# Tuning a nanobody against a GIN domain protein

The target is a putative auto-transporter adhesin head GIN domain-containing protein from Cytophagales, possibly just one domain of it.

Target sequence: MKTSVSGSGKVMAADLVTEKCEVRISGSGDVEVNVQEELTSKISGSGDIRYKGEPKRVNNHSSGSGSVRKM

Starting nanobody, numbered sequentially like the target: EVQLVESGGGLVQPGGSLRLSCAASGRTSSIYQMGWFRQAPGQEREFVALIQIDTGYADYSDSAKGRFTISRDNAKNTVYLQMNSLKPEDTGVYFCAAIIRGRGRYAYWGQGTQVTVSS

All structures and binding effects here are computed rather than measured, and they may be mistaken.

## Step 1: Y57A, G104R, Y106K

The Y57A/G104R/Y106K variant looks like a much worse predicted binder than the starting design, our template. It has no reliable placement on the target. In the template, binder Y57 rests against target R57, the G104 backbone hydrogen-bonds to target N60 and V68, and Y106 packs and hydrogen-bonds at N60. All these binder positions change together, so none can be blamed alone.

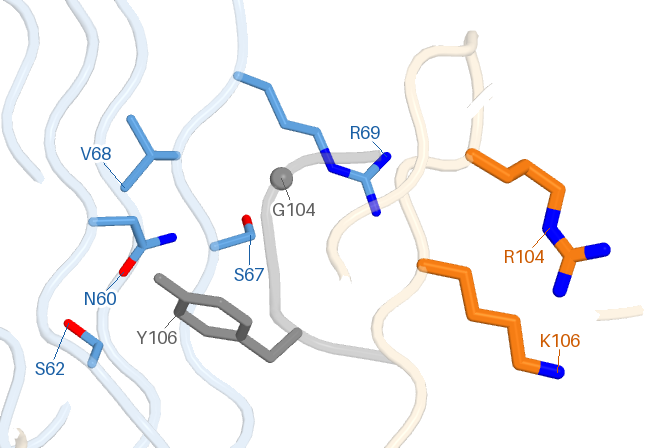
G104R and Y106K overlaid on the template's pose near target N60 and V68, with old side chains gray, new ones orange and target residues blue. Throughout, dashed lines are the polar contacts of just the one model drawn; the text goes by what most predictions agree on, which may be fewer bonds.

## Step 2: Y57F, D59Y

Y57F with D59Y is predicted to be strongly unfavorable for binding, and no convincing pose emerges. Both sit in the binder's CDR2. Y57F removes only a hydroxyl, while D59Y puts a bulky ring in place of a carboxylate that hydrogen-bonds to target H61. The latter seems the likelier culprit, though it is not isolated.

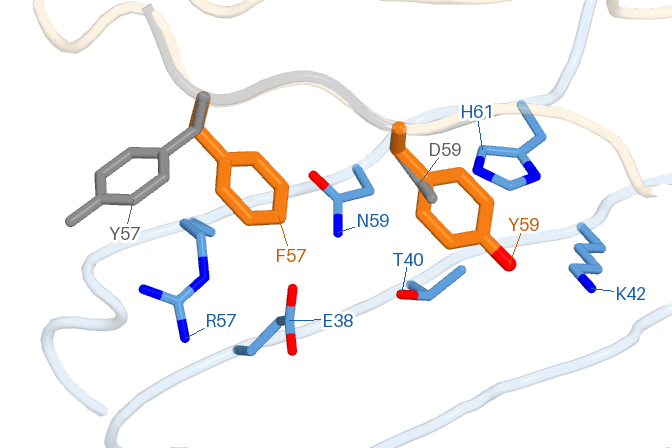
D59Y and Y57F overlaid on the template's pose near target R57, N59 and H61.

## Step 3: Q52H

Introducing Q52H into the binder raises its predicted affinity. The CDR2 glutamine only grazes target K56, R57 and V58, whereas histidine packs against target R57 and hydrogen-bonds to target N59. A flat, polar ring plausibly suits both jobs.

Elsewhere, binder Y32 gains a hydrogen bond to the target's V58 backbone and binder R45 meets target S63, while binder D59 stops packing on target N59. Q52H joins the template.

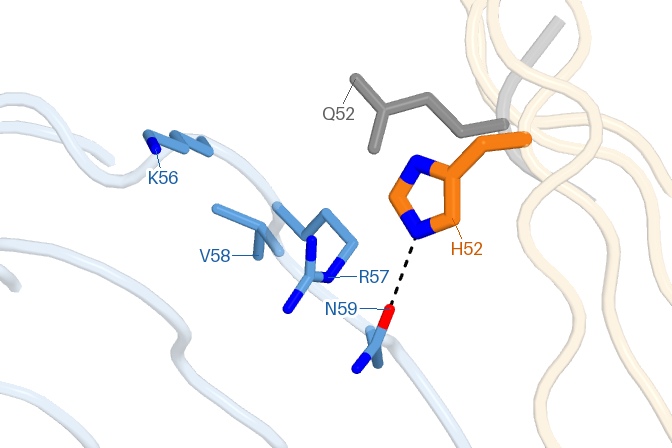
Q52H beside target K56, R57, V58 and N59.

## Step 4: Y32F, L50M, Y57V

The Y32F/L50M/Y57V variant looks far weaker than the template in the prediction, with no dependable pose. It removes the hydroxyls of binder Y32 and Y57, residues that now hydrogen-bond to the target's V58 backbone and E38, respectively. It also makes the side chain packed against target N59, binder L50, more flexible. Any of these could matter.

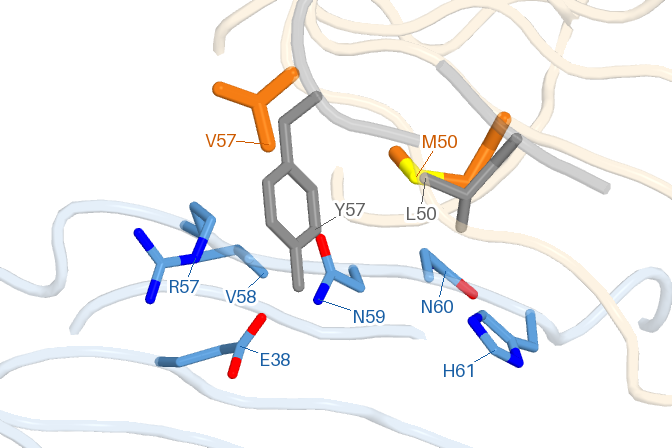
L50M and Y57V near target E38, R57 and N59.

## Step 5: I99L, R103D

I99L with R103D is computed to be favorable for binding. In the binder's CDR3, L99 only brushes target N60, where isoleucine packed against it. D103 grazes target V68, where arginine had no lasting contact. These contacts do not explain the gain, although a less positive loop might suit the neighborhood of target R69. Both substitutions are kept.

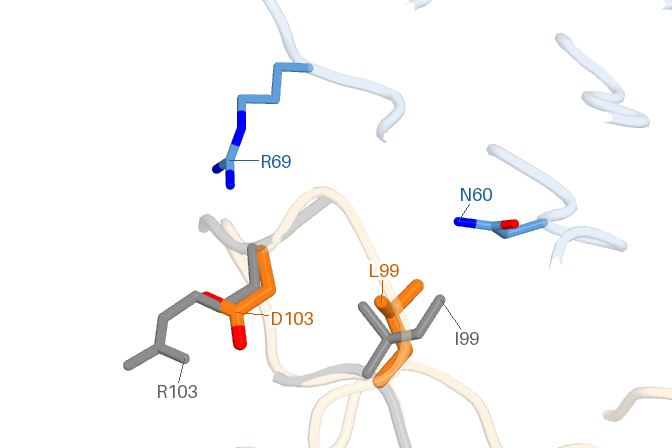
I99L and R103D with target N60 and R69.

## Step 6: L50N, G102E

Introducing L50N and G102E sharply lowers predicted affinity. Binder N50 gives up leucine's packing on target N59 and just skims N60, while binder E102 only grazes target R69.

Binder H52, D59 and L99 pick up contacts, but Y32 and Q33 lose hydrogen bonds to the target backbone at V58 and N60, respectively, and R45 leaves target S63. The new contacts apparently cannot compensate.

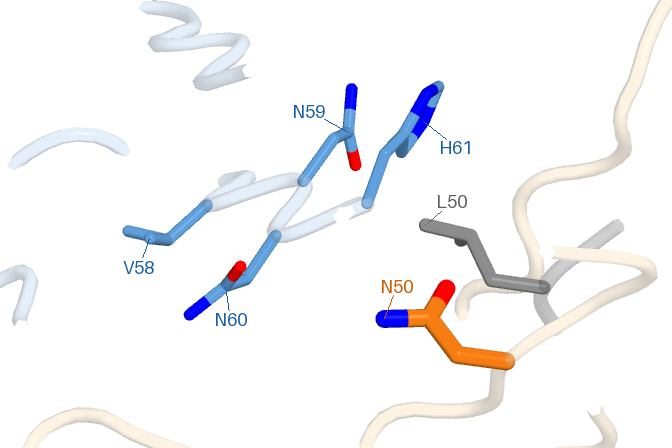
L50N beside target V58, N59, N60 and H61.

## Step 7: Y57D, I100V, R105H

The Y57D/I100V/R105H variant looks like a better predicted binder than the template. Binder D57 gives up tyrosine's hydrogen bond to target E38, but still packs against target R57 and now forms a salt bridge with it. Binder H105 packs on target S65, losing arginine's hydrogen bond to that backbone but also removing a positive charge close to target R69. Binder position 100 makes no steady contact either way.

The binder's G102 backbone also gains a hydrogen bond to target R69, and D59 packs on target N59 again, while Y32 loses its bond to target V58. Better charge matching is a reasonable explanation, though no substitution is isolated. All three enter the template.

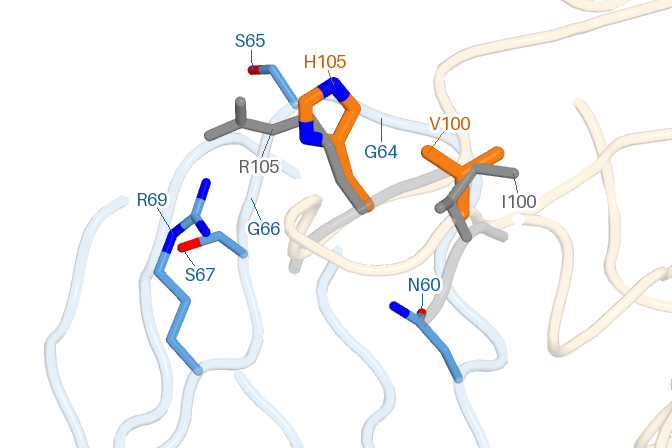
R105H and I100V near target N60, S65 and R69.

## Step 8: D59L

D59L is predicted to be highly unfavorable for binding, leaving no credible pose. Binder D59 packs on target N59 and hydrogen-bonds to target H61. Leucine is similarly branched but uncharged and unable to make that bond, which suggests that the carboxylate's chemistry matters here.

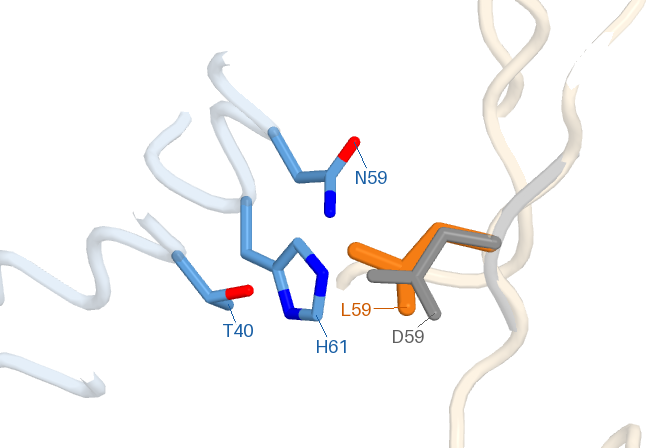
D59L overlaid on the template's pose beside target T40, N59 and H61.

## Step 9: L50G, D57L, G104S

Introducing L50G, D57L and G104S greatly lowers predicted affinity, and the binder finds no settled position. L50G removes the side chain covering target N59 and N60, and D57L rules out the salt bridge to target R57. G104S adds a side chain where the binder's backbone bonds to target N60 and V68, an approach that may need glycine's compactness.

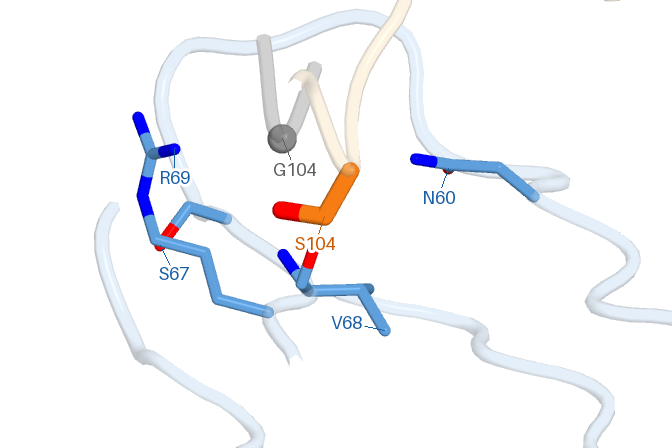
G104S overlaid on the template's pose near target N60, V68 and R69.

## Step 10: D57N

The D57N variant looks like a far poorer binder than the template in the model, with no reliable pose. Asparagine nearly matches aspartate in shape but lacks the charge for a salt bridge with target R57. That points to charge as what binder D57 contributes. Tyrosine supported a pose earlier, perhaps through its larger packing surface.

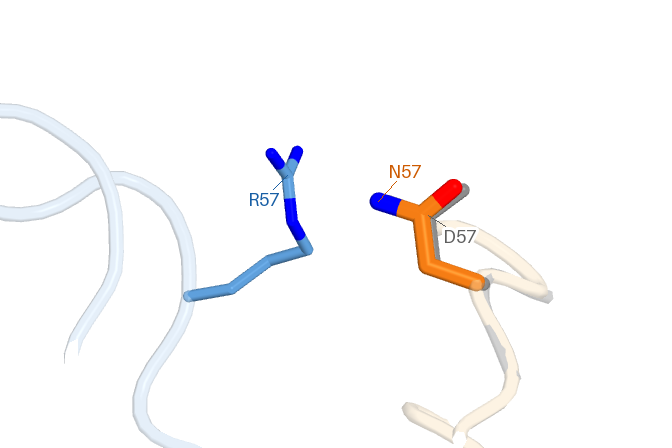
D57N overlaid on the template's pose beside target R57.

## Step 11: L50N, D59T, G102Y

Together, L50N, D59T and G102Y are predicted to be very unfavorable for binding, and no clear pose appears. The binder loses its leucine against target N59 and N60 and its carboxylate at target H61. Tyrosine might also disturb the loop where binder G102 bonds to target R69.

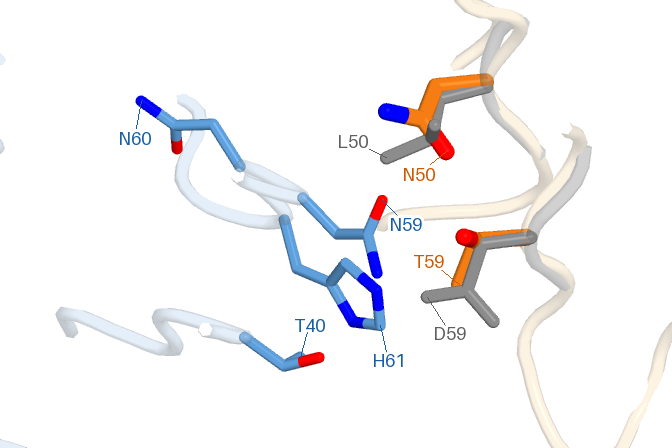
L50N and D59T overlaid on the template's pose near target N59, N60 and H61.

## Step 12: L50S, D59Y, L99G

Introducing L50S, D59Y and L99G cuts predicted affinity steeply and leaves the binder's placement uncertain. Both binder leucines near target N60 shrink, though L99 has only a light contact to lose. Replacing binder D59, the partner of target H61, could be enough by itself, judging from step 8.

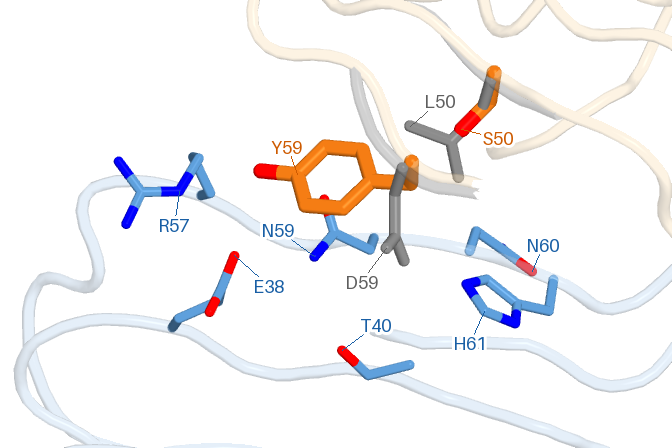
D59Y and L50S overlaid on the template's pose near target N59, N60 and H61.

## Step 13: L50H, L99Q, H105Q

The L50H/L99Q/H105Q variant looks like a much worse predicted binder than the template. Binder H50 keeps leucine's packing and adds hydrogen bonds to target N59 and the N60 backbone. Binder Q99 bonds to N60 too, Q105 still packs on target S65, and Y32 regains its bond to target V58.

However, binder Q33 loses its hydrogen bonds to the target backbone at V58 and N60, and G104 loses its bond to N60. The new polar groups may be displacing better partners, so adding hydrogen bonds need not help.

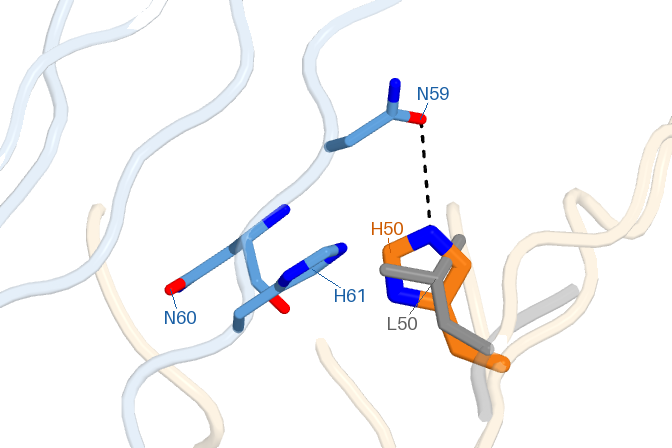
L50H beside target N59, N60 and H61.

## Step 14: D59G, L99T, Y106L

D59G with L99T and Y106L is computed to be strongly unfavorable for binding, with no trustworthy pose. Glycine removes the binder's side chain at target H61. Leucine cannot reproduce binder Y106's hydrogen bond to the target's N60 backbone, and L99T alters a light contact with N60. Their separate costs are unknown.

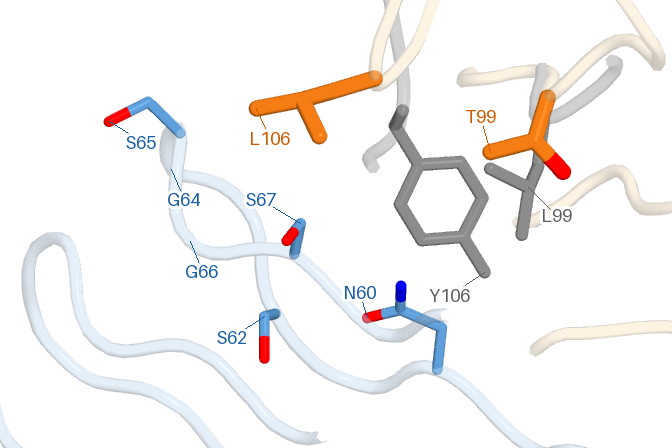
Y106L and L99T overlaid on the template's pose near target N60, S62 and S65.

## Step 15: Q33H, H105Q, Y106H

Introducing Q33H, H105Q and Y106H lowers predicted affinity by a wide margin, and no convincing complex forms. Histidine can hydrogen-bond, but may not reach the target backbone as binder Q33 and Y106 do. Q105 still packed on target S65 in step 13, making the histidines the likelier suspects.

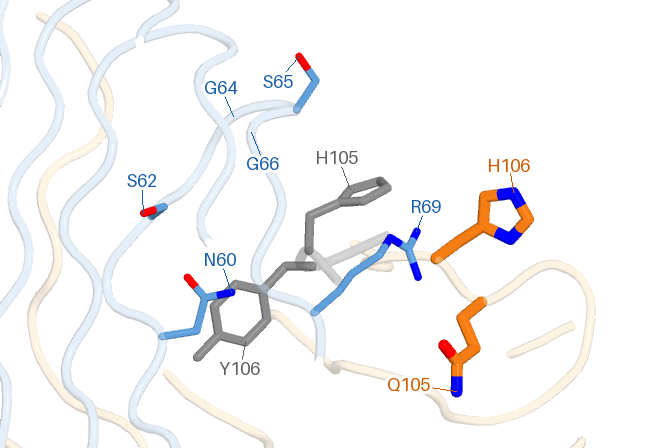
H105Q and Y106H overlaid on the template's pose near target N60, S65 and R69.

## Step 16: Q33R, G102T, H105R

The Q33R/G102T/H105R variant looks much weaker than the template in the prediction and lacks a dependable pose. Q33R replaces the CDR1 amide that bonds to target V58 and N60. G102T may stiffen the binder's loop at target R69, and H105R probably returns a positive charge to that area.

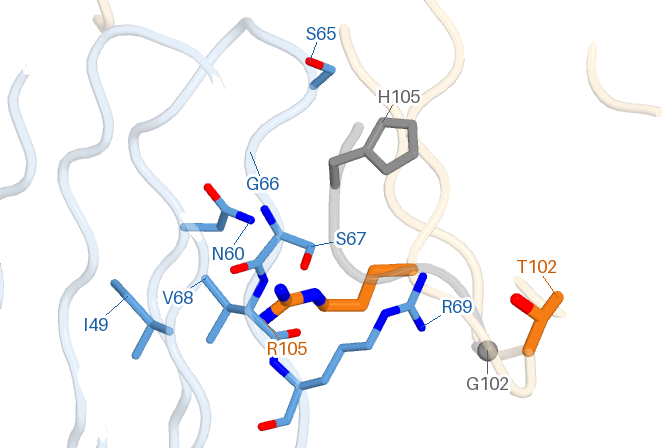
H105R and G102T overlaid on the template's pose near target S65, V68 and R69.

## Step 17: H52Q, D57Y, H105R

H52Q with D57Y and H105R, all returns to starting residues, is predicted to be very unfavorable for binding. Binder Q52 bonds to target N59 and the V58 backbone but loses histidine's packing on target R57. Binder Y57 trades the salt bridge for a hydrogen bond to target E38, and binder R105 again sits near the like-charged target R69. The result fits the charge argument of step 7, without separating it from the loss of H52.

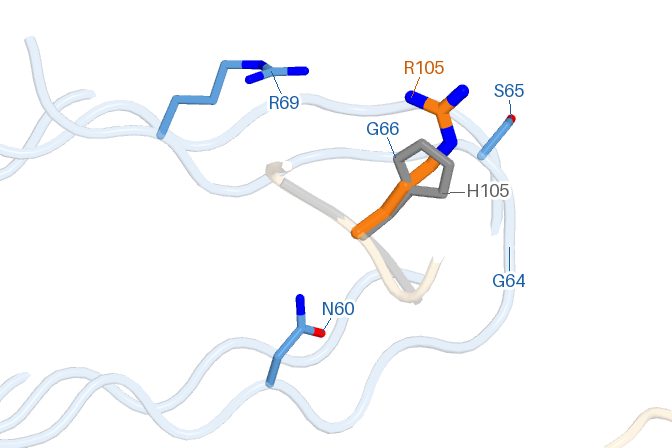
H105R near target N60, S65 and R69.

## Step 18: L50W, D59F, L99F

Introducing L50W, D59F and L99F greatly reduces predicted affinity, with no credible pose. These large binder rings may crowd target N59 and N60, and phenylalanine cannot keep aspartate's hydrogen bond to target H61.

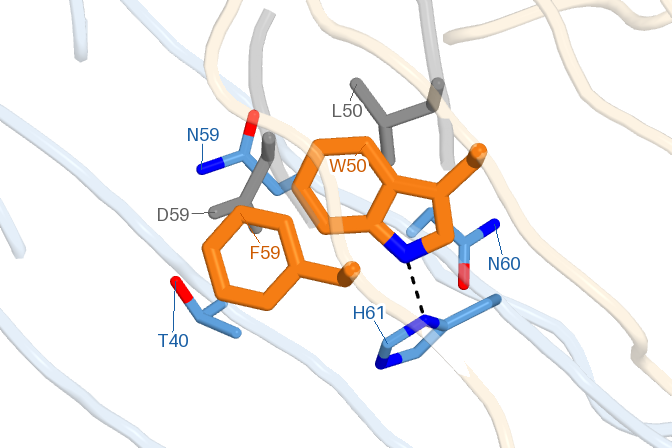
L50W and D59F near target T40, N59, N60 and H61.

## Step 19: D57E, H105L

The D57E/H105L variant looks like a far worse predicted binder than the template, and its placement is unresolved. Glutamate keeps the charge facing target R57 but is longer, while leucine puts a nonpolar group by target S65. Either the salt bridge needs aspartate's reach or that polar loop suits leucine poorly, and both could be true.

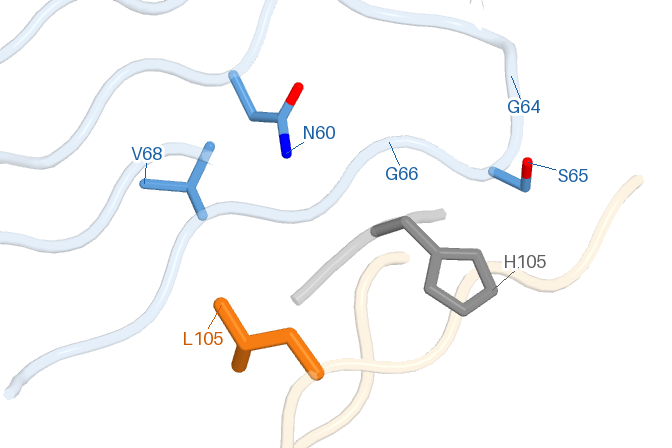
H105L overlaid on the template's pose near target G64, S65 and G66.

## What this target wants

The best design comes from step 7 and carries Q52H, Y57D, I99L, I100V, R103D and R105H. It is predicted to bind far better than the starting nanobody, with moderate confidence in the modelled interface.

Final sequence: EVQLVESGGGLVQPGGSLRLSCAASGRTSSIYQMGWFRQAPGQEREFVALIHIDTGDADYSDSAKGRFTISRDNAKNTVYLQMNSLKPEDTGVYFCAALVRGDGHYAYWGQGTQVTVSS

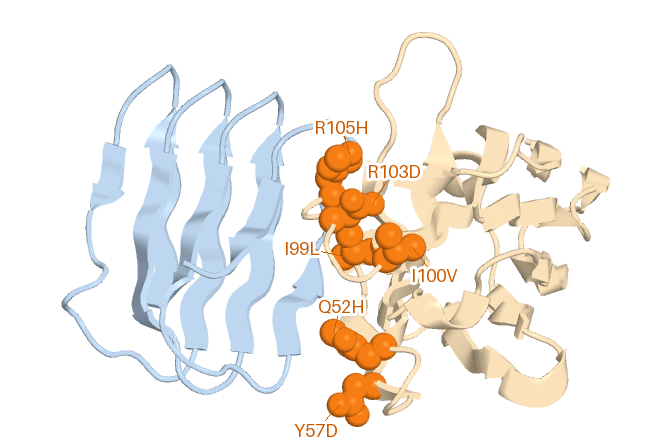
The final complex, with the target pale blue, the binder pale orange and side chains that differ from the start as orange spheres.

Along the target strand from R57 to N60, the predictions favor closely matched binder side chains: a histidine ring at 52, an aspartate at 57 to pair with the arginine, and leucine at 50 for packing. Binder Q33 and Y106 supply hydrogen bonds to that strand's backbone, and a binder aspartate at 59 serves target H61. The evidence is clearest for H52, D57 and D59, each tested alone.

Binder framework residues F37, R45, F47 and W109 cover the target loop from H61 to S63, though none was varied. Near target S65 to R69, the predictions favor a less positive CDR3 with histidine at 105, and with glycines at 102 and 104 bonding through their backbones.

They disfavor removing either CDR2 carboxylate and, less certainly, returning arginine to the vicinity of target R69, crowding target N59 and N60, or adding polar groups that displace the existing bonds to the target's backbone.